# A nanobody interface on ribosomal protein L29, swap by swap

The target is 50S ribosomal protein L29, from Caudoviricetes; the sequence shown may be one domain of it.

Target sequence: MTAKKKPITDPALASWDALNAAVMQMDEKQAQALLKKELAGRKRTMFVKRIHSRINKLRADRERAELEEQIK

Starting nanobody sequence: QVQLQESGGGLVQAGGSLRLSCAASGSNFSNSLVGWYRQAPGKQRELVAVIFRKNAYLADSVKGRFTISRDNAKNTVYLQMDSLRPEDTAVYYCNASDLGPLSDVYWGQGTQVTVSS

Predicted structure:
């Protein structure tokens, strides 16, 4: 089954290099929103994996910071 | 109601320079992801440049000739276009994304750039 997708309008999703430049400047919520946009659109494997990898890094950093606060 | 206004287009000879502006009205877009696109007659719209916070991207076809920058005090993003070629002739559009889960992408109306040989 093939489904046609709407044109990519978000600049962060318009090319691989644009994605890489943008995602390194996003916070966790922004990256999660971008992932939802890709999954609602083209669902390109490399784009999904890249955004998810950034989300994982940001989540791990936040959890580490939360633990460090509990230590004092 | 956020609106984007492009300006700075025009007619220029090959080798010349133009600076395009993308100004937002009605709200601050300093944390928005901003892209410049262009569309030549009979071709699909293509991404030219992106700026988000400290990072920028330029398409291979314009690297070394175009620069993208942001002036947050003026709520404006610039596309500096140097060493222009006839193949850069197109309507240039900016758009912006606030990167929220429900946010849309905002488009400007476009500005014509014509590069004569």
């Amino acid at each position: 089954m093939t489904a046609k997708k709407k044109p990519i309008t978000d600049p962060a999703l318009a090319s691989w290099d644009a994605l890489n430049a943008a995602v390194m400047q996003m916070d966790e919520k922004q990256a999660q929103a971008l992932l939802k946009k890709e999954l609602a659109g083209r669902k390109r494997t490399m784009f999904v994996k890249r955004i998810h990898s950034r989300i994982n890094k940001l989540r791990a950093d936040r959890e580490r910071a939360e633990l460090e606060e509990q230590i004092k | 109601q956020v609106q984007l206004q492009e300006s700075g287009g025009g007619l220029v000879q090959a080798g010349g320079s133009l600076r395009l502006s993308c100004a937002a009205s009605g709200s601050n877009f300093s944390n928005s992801l901003v892209g410049w696109y262009r569309q030549a007659p009979g071709k699909q719209r293509e991404l030219v440049a992106v700026i988000f916070r400290k990072n920028a991207y330029l398409a291979d076809s314009v690297k070394g000739r175009f620069t993208i920058s942001r002036d947050n005090a003026k709520n404006t993003v610039y596309l500096q276009m140097d060493s222009l070629r006839p193949e850069d002739t197109a309507v240039y559009y900016c758009n912006a994304s606030d990167l929220g889960p429900l946010s849309d992408v905002y488009w400007g109306q476009g500005t014509q750039v014509t590069v004569s040989s």

The structures here are computed, and each reported effect rests on how a structure prediction model rates the interface, not on a laboratory measurement.

## CDR1 at Pro11 and the far end of CDR3

Step 1 is Leu33 to Tyr. Leu33, counting straight along the chain, lies in the binder's CDR1 and packs against Pro11 and Ala12 of the target. Against the target, the Tyr33 form is predicted to perform far worse than the working design, which stays as it was. The model finds no reliable placement for the variant, so its contacts cannot be read. A likely reason is size: the tyrosine ring is bulkier than the leucine side chain it replaces.

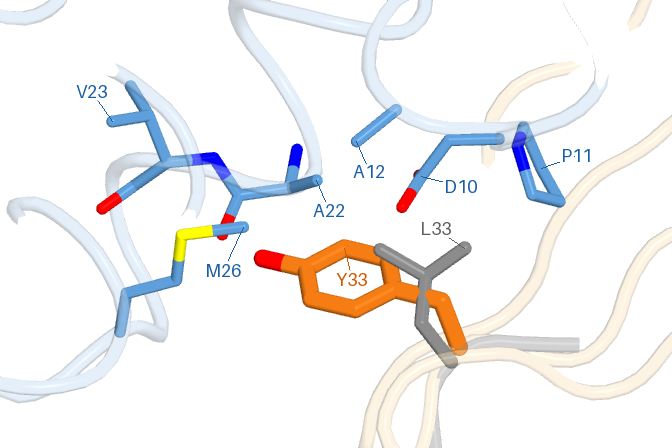
Leu33 to Tyr, laid onto the earlier design's pose, near target residues Pro11, Ala12 and Met26; old side chain gray, new one orange, target residues blue. The close-ups each come from a single predicted structure, whose polar contacts are dashed; the text follows the consensus of the predictions, so the two can differ.

Step 2 is Asp104 to Asn, in CDR3. Asp104 makes no steady contact with the target. Asn104 is predicted to make the binder bind the target better, and the swap is carried forward into the working design. The new residue makes no steady contact either, so the contacts do not explain the gain. The swap does remove a negative charge at similar size, and that may suit a loop whose next residue, Val105, lies against the target's acidic Asp10.

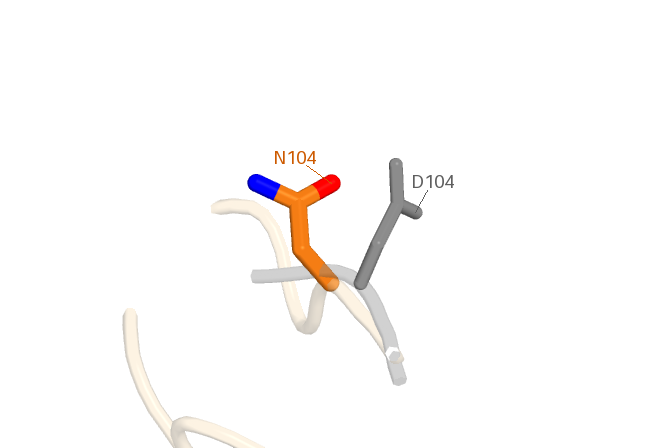
Asp104 to Asn in CDR3, with no target residue close enough to be drawn.

## CDR2 around Gln25

Step 3 is Lys54 to Arg, in CDR2. Lys54 reaches the target through its backbone, which hydrogen-bonds to Gln25. The affinity of the Arg54 variant is estimated to be close to that of the working design, which keeps its lysine. The backbone hydrogen bond remains, and neighboring Asn55 gains a hydrogen bond to Gln25. The near-tie is plausible because both side chains are long and positively charged, and the contact at this position does not depend on either.

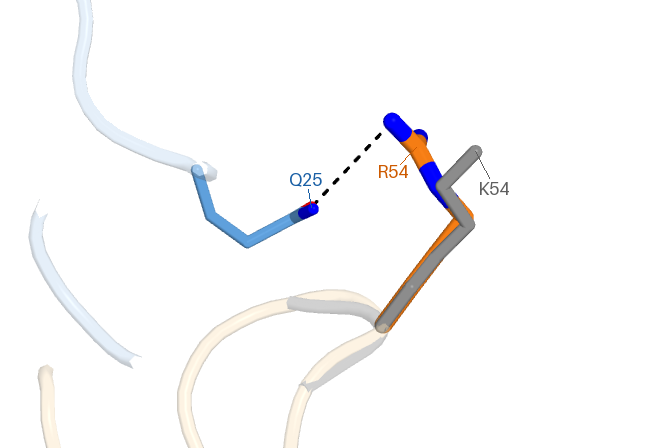
Lys54 to Arg in CDR2, beside Gln25 of the target.

Step 4 is Phe52 to Ile. Phe52 is a CDR2 residue whose ring packs on the target's Ala22, Gln25 and Met26. The modeled complex suggests that Ile52, compared with the working design, loosens binding to the target by a large margin, so phenylalanine stays. No trustworthy pose emerges for the variant. Isoleucine is also hydrophobic, but it is smaller and has no aromatic ring, so it probably covers less of this surface.

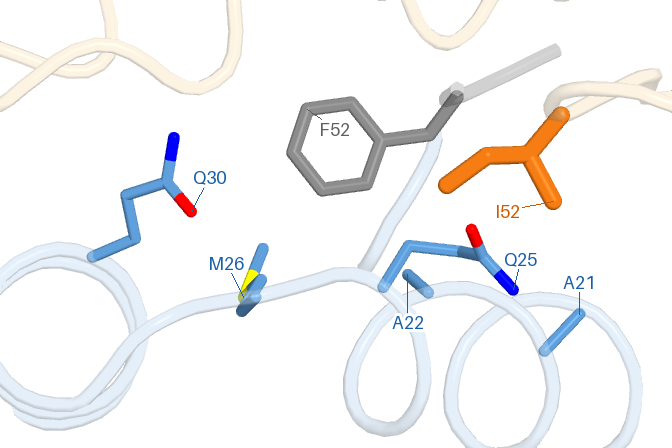
Phe52 to Ile in CDR2, near target residues Ala22, Gln25 and Met26.

## CDR1 and CDR2 on either side of the helix

Step 5 is Gly35 to Val, in CDR1. Gly35 has no side chain beyond a hydrogen and only grazes the target's Pro11. Against the target, the Val35 form is predicted to fall far short of the working design, and glycine is kept. The variant has no dependable pose. Valine adds a branched side chain where there was none, so crowding is the likely problem, though whether against the target or inside the binder is unclear.

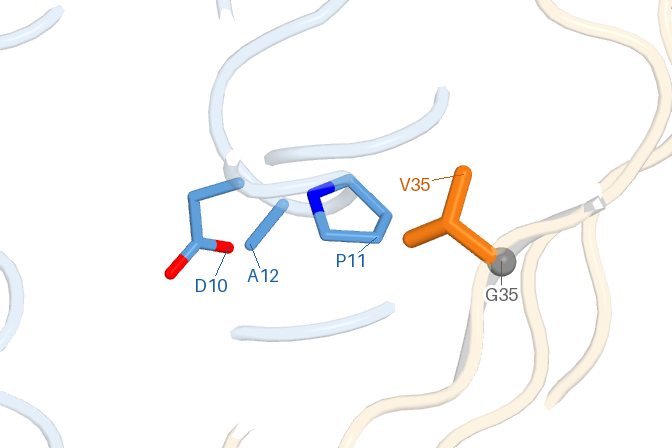
Gly35 to Val in CDR1, laid onto the earlier design's pose, near target residues Asp10, Pro11 and Ala12.

Step 6 is Tyr57 to Arg, in CDR2. In the working design Tyr57 packs on Asp17 and Ala18 of the target. Arg57 is predicted to make the binder bind the target much worse, so the tyrosine remains. Again the model commits to no clear arrangement. An arginine near an aspartate might seem attractive on charge alone, but the swap also gives up an aromatic ring, and that loss probably matters more here.

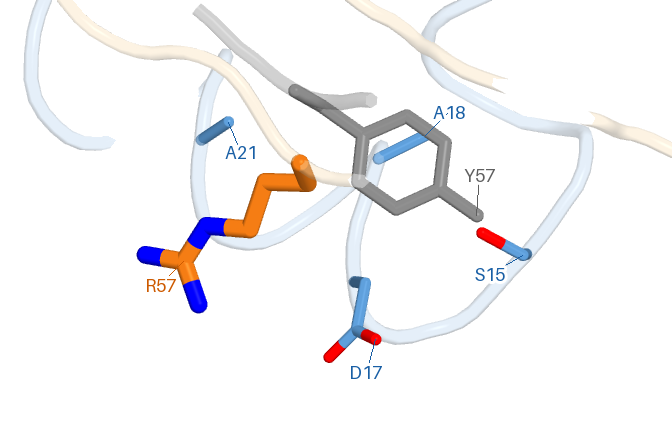
Tyr57 to Arg in CDR2, near target residues Ser15, Asp17 and Ala18.

Step 7 is Asn31 to Trp, in CDR1. Asn31 makes only marginal contact with the target's Gln30. The Trp31 variant's affinity for the target is estimated to be lower than that of the working design, which does not take up the swap. Trp31 settles on no target residue. Elsewhere, Tyr37 no longer packs on Pro11, and Lys54 loses its backbone hydrogen bond to Gln25. The large ring seems to find no surface of its own and may disturb contacts beyond its position.

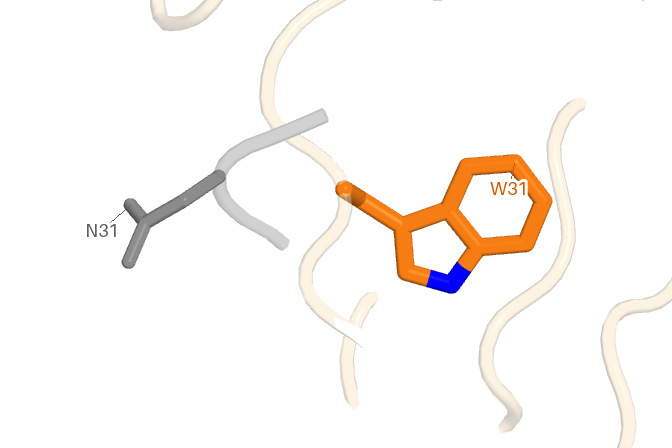
Asn31 to Trp in CDR1, with the old binder laid onto the new pose and no target residue close enough to be drawn.

## CDR3 near Asp10 and Lys37, and CDR2 at Asp17

Step 8 is Val105 to His, in CDR3. Val105 packs on Thr9 and Asp10 of the target. The modeled complex suggests that His105 loosens binding relative to the working design, so valine is retained. Histidine keeps both packing contacts and adds a hydrogen bond to Lys37. Leu47 also gains packing on Pro11, and Ser97 gains a hydrogen bond to Lys37. In exchange, Asn95 loses its side-chain hydrogen bond to the backbone of Thr9, and Ser103 loses its backbone hydrogen bond to Lys37. The new polar contacts apparently do not repay those losses.

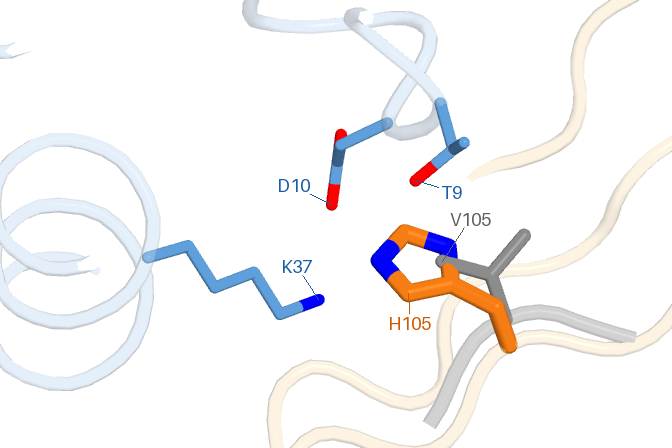
Val105 to His in CDR3, near target residues Thr9, Asp10 and Lys37.

Step 9 is Tyr57 to Leu, back in CDR2, where the tyrosine packs on Asp17 and Ala18. Against the target, the Leu57 form is predicted to perform far worse than the working design, and Tyr57 stays. There is no confident placement to inspect. Leucine is hydrophobic and uncharged, unlike the arginine tried before, but it too lacks the aromatic ring and the hydroxyl, which makes their absence a plausible cause.

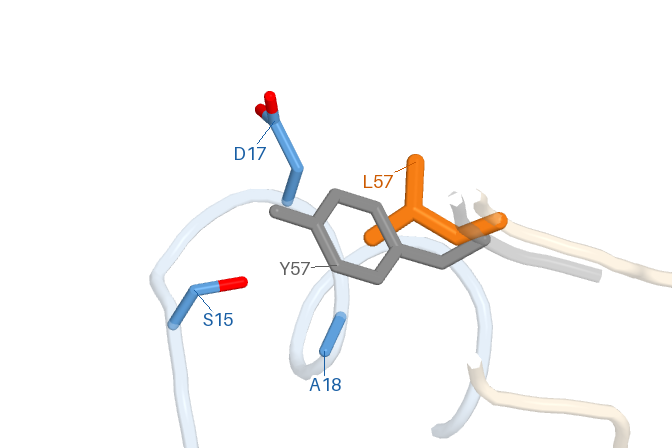
Tyr57 to Leu in CDR2, near target residues Ser15, Asp17 and Ala18.

Step 10 is Ser103 to Leu, in CDR3. Ser103 offers the target a backbone hydrogen bond to Lys37. Leu103 is predicted to make the binder bind the target worse, so the swap is dropped. The leucine keeps that hydrogen bond and also packs on Ala33, Leu34 and Lys37. Meanwhile CDR2 gives ground: Arg53 no longer packs on Gln25, Lys54 loses its backbone hydrogen bond to Gln25, and Asn55 no longer packs on Ala21. The local hydrophobic gain probably comes at the expense of CDR2.

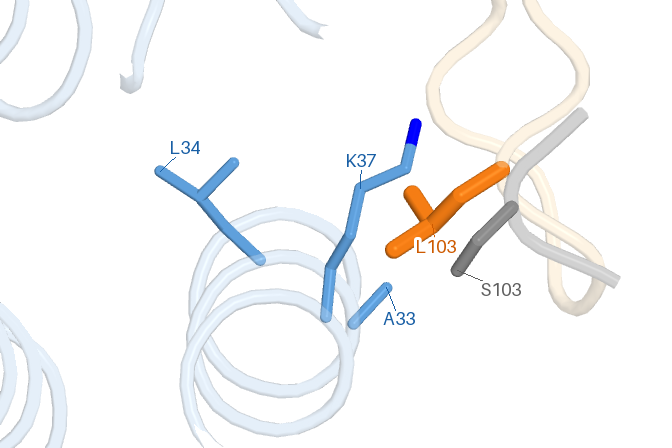
Ser103 to Leu in CDR3, near target residues Ala33, Leu34 and Lys37.

Step 11 is Ser103 to Gly, at the same position and with the same backbone hydrogen bond to Lys37 at stake. The Gly103 variant's affinity for the target is estimated to be higher than that of the working design, and glycine is carried forward. The hydrogen bond to Lys37 is unchanged, and no new contact appears. Since the backbone makes the contact, the serine side chain seems dispensable; why removing it helps is not visible, though glycine's added flexibility may play a part.

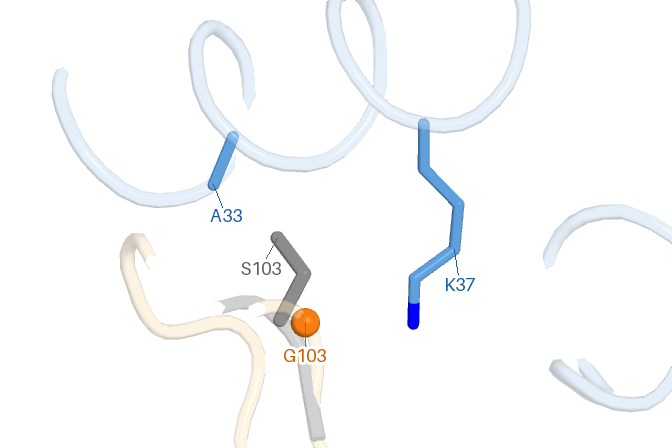
Ser103 to Gly in CDR3, near target residues Ala33 and Lys37.

## CDR3 at Met26, and CDR2 along the helix

Step 12 is Leu99 to Asn, in CDR3. Leu99 packs on Met26 and Gln30 of the target. The modeled complex suggests that Asn99 greatly loosens binding compared with the working design, which keeps leucine. Asparagine merely brushes Gln30. Pro101 now packs on Met26, Gln30 and Leu34, but Tyr37 loses both its hydrogen bond to the backbone of Thr9 and its packing on Pro11, and Val105 no longer packs on Asp10. A polar side chain is probably a poor substitute for leucine beside Met26.

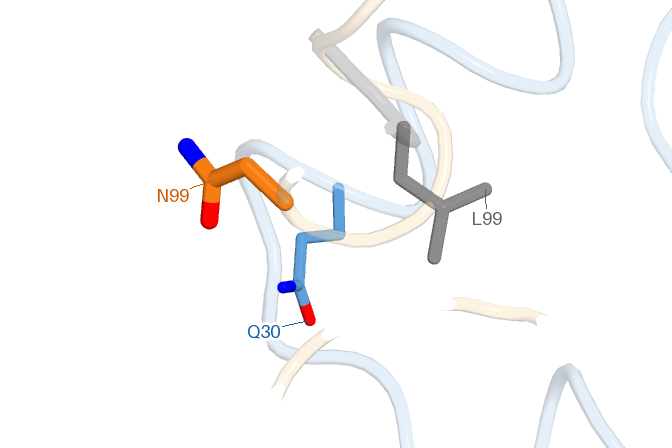
Leu99 to Asn in CDR3, with the old binder laid onto the new pose, near Gln30 of the target.

Step 13 is Tyr57 to Leu once more, this time with Gly103 in the background. The tyrosine still packs on Asp17 and Ala18. Against the target, the Leu57 form is again predicted to do far worse than the working design, and Tyr57 remains. This time the pose is readable: Leu57 packs on the same two residues, while Tyr37 loses its packing on Pro11. Touching Asp17 and Ala18 is evidently not enough, which again points to the missing ring or hydroxyl.

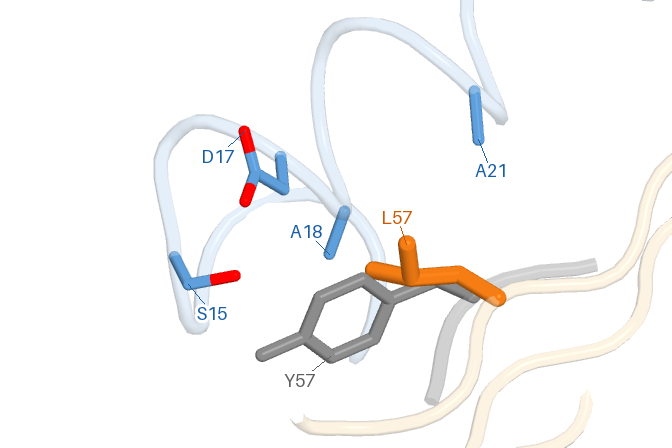
Tyr57 to Leu in CDR2 of the design with Gly103, near target residues Asp17, Ala18 and Ala21.

Step 14 is Lys54 to Trp, in CDR2, where the lysine backbone hydrogen-bonds to Gln25. Trp54 is predicted to make the binder bind the target worse, and lysine is kept. The tryptophan has only slight contact with Gln25, and the backbone hydrogen bond is gone. The bulky ring may be hard to accommodate without shifting the backbone.

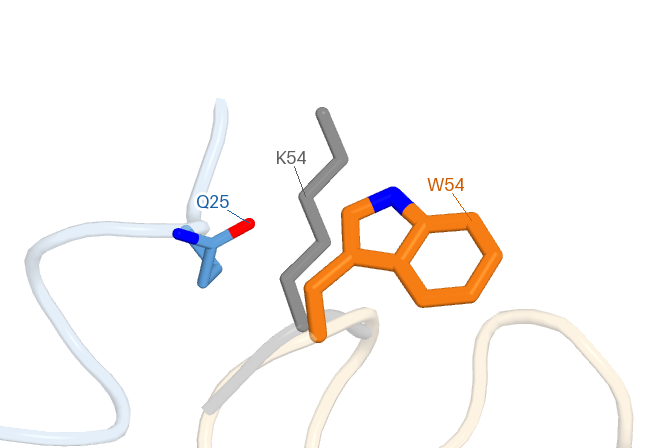
Lys54 to Trp in CDR2, beside Gln25 of the target.

Step 15 is Asn31 to Pro, in CDR1. Asn31 lies at the margin, just touching Gln30. The Pro31 variant's affinity for the target is estimated to be lower than that of the working design, so the asparagine stays. Pro31 touches Gln30 just as lightly, and the contacts do not account for the loss. Proline restricts the backbone, which may disfavor the shape this loop needs.

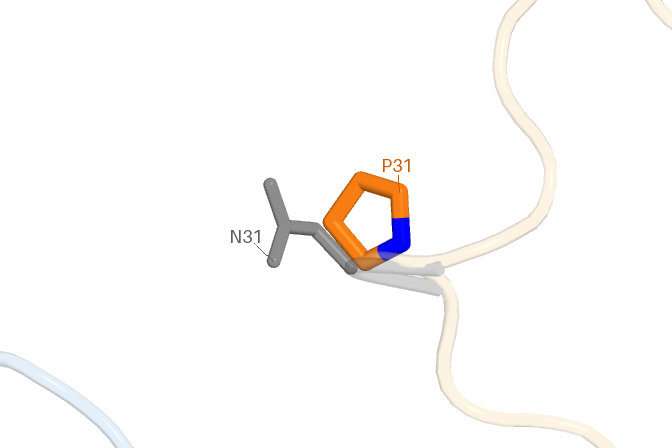
Asn31 to Pro in CDR1, with no target residue close enough to be drawn.

Step 16 is Ala56 to Phe, in CDR2. Ala56 is barely in reach of the target's Ala21. The modeled complex suggests that Phe56 tightens binding to the target relative to the working design, and the swap is carried forward. Phe56 has the same faint contact with Ala21, so the contacts leave the gain unexplained. A larger hydrophobic side chain at the edge of the interface may help in ways this list of contacts misses.

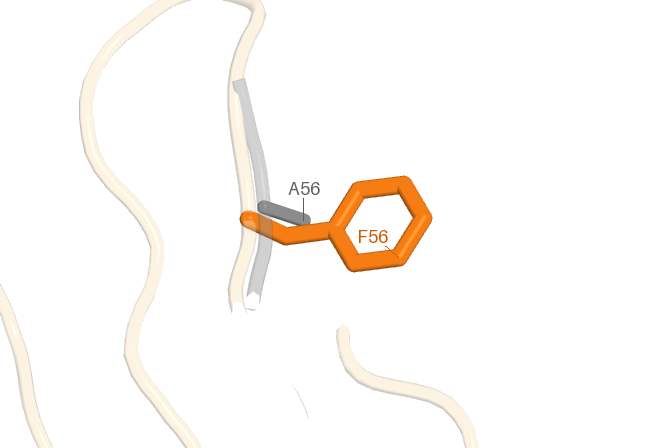
Ala56 to Phe in CDR2, with no target residue close enough to be drawn.

## CDR1 at Pro11 and CDR3 at Met26

Step 17 is Leu33 to Phe, in CDR1, where leucine packs on Pro11 and Ala12. Against the target, the Phe33 form is predicted to perform far worse than the working design, which keeps Leu33. The variant yields no pose worth reading. Phenylalanine has no hydroxyl, so the failure of tyrosine here cannot be put down to that group alone; the bulk of an aromatic ring is the simpler suspect for both.

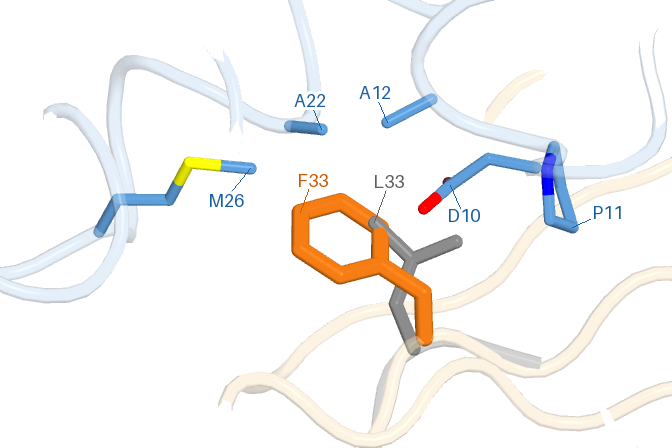
Leu33 to Phe in CDR1, laid onto the earlier design's pose, near target residues Pro11, Ala12 and Met26.

Step 18 is Leu99 to Met, in CDR3, where leucine packs on Met26 and Gln30. Met99 is predicted to make the binder bind the target much worse, and the swap is not adopted. Methionine packs on the same two residues, so the contacts do not explain so large a drop. Its longer, more flexible side chain may be costlier to hold in place.

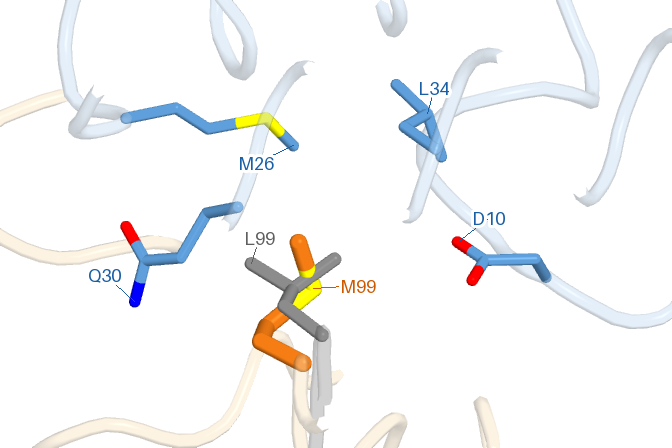
Leu99 to Met in CDR3, near target residues Met26, Gln30 and Leu34.

Step 19 is Leu99 to Phe, at the same CDR3 position and against the same Met26 and Gln30. The Phe99 variant's affinity for the target is estimated to be lower than that of the working design, though the drop is less severe than with asparagine or methionine. Leucine stays. Phenylalanine keeps both contacts and adds packing on Ala33, yet the extra contact brings no predicted benefit. Its larger, rigid ring may fit less well than leucine.

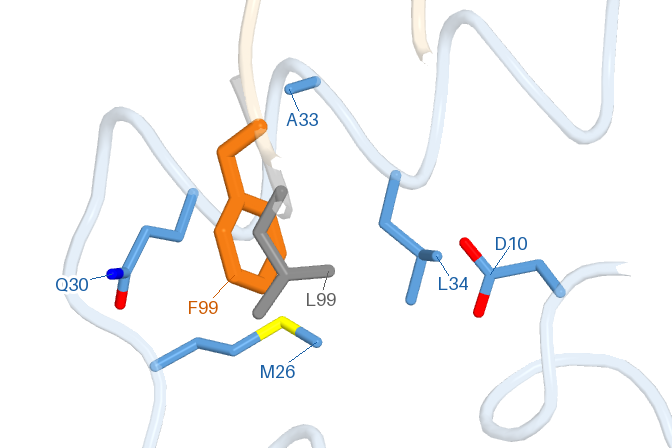
Leu99 to Phe in CDR3, near target residues Met26, Gln30 and Ala33.

## The resulting interface

The best design overall carries three swaps from the start: Asp104 to Asn, Ser103 to Gly and Ala56 to Phe. Together they are predicted to make it bind far better than the starting nanobody, and its modeled interface is a confident one.

Final nanobody sequence: QVQLQESGGGLVQAGGSLRLSCAASGSNFSNSLVGWYRQAPGKQRELVAVIFRKNFYLADSVKGRFTISRDNAKNTVYLQMDSLRPEDTAVYYCNASDLGPLGNVYWGQGTQVTVSS

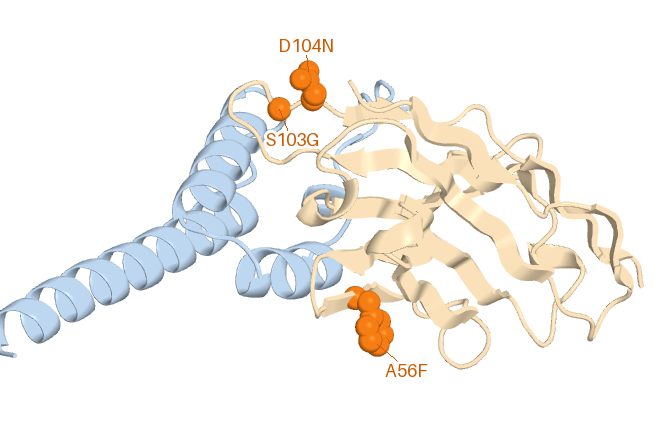
The whole final complex, target pale blue and binder pale orange, with the side chains that differ from the start shown as orange spheres.

## What this target wants from a binder

The predictions favor a compact hydrophobic side chain at binder position 33, against the target's Pro11 and Ala12: leucine holds, while both aromatic replacements fail badly. Position 35 favors glycine over valine, the only alternative tried. At position 52, phenylalanine is preferred over isoleucine against Ala22, Gln25 and Met26. Position 57 favors tyrosine beside Asp17 and Ala18; neither arginine nor leucine replaces it, even when leucine touches the same residues.

Position 99 favors leucine against Met26 and Gln30. Polar asparagine, flexible methionine and larger phenylalanine all lose, so neither hydrophobicity nor added contact is sufficient there. Position 105 favors valine over histidine, despite histidine's extra hydrogen bond to Lys37.

Some positions work through the backbone. At 54, lysine and arginine are predicted to be equivalent, while tryptophan loses the hydrogen bond to Gln25 and ranks lower. At 103, glycine keeps the hydrogen bond to Lys37 and is preferred over serine, and serine over leucine.

At the margins, asparagine is favored over aspartate at 104 and phenylalanine over alanine at 56, for reasons the contacts do not show. Position 31 favors asparagine over tryptophan or proline.

The things to avoid, then, are aromatic bulk at 33, a side chain at 35, loss of the aromatic residues at 52 and 57, and any swap that gains contacts locally while loosening them elsewhere. Tyr37, Asn55, Asn95 and Ser97 also contact the target in the final model, but no swap tests them directly, so keeping them is a cautious choice, not a demonstrated need.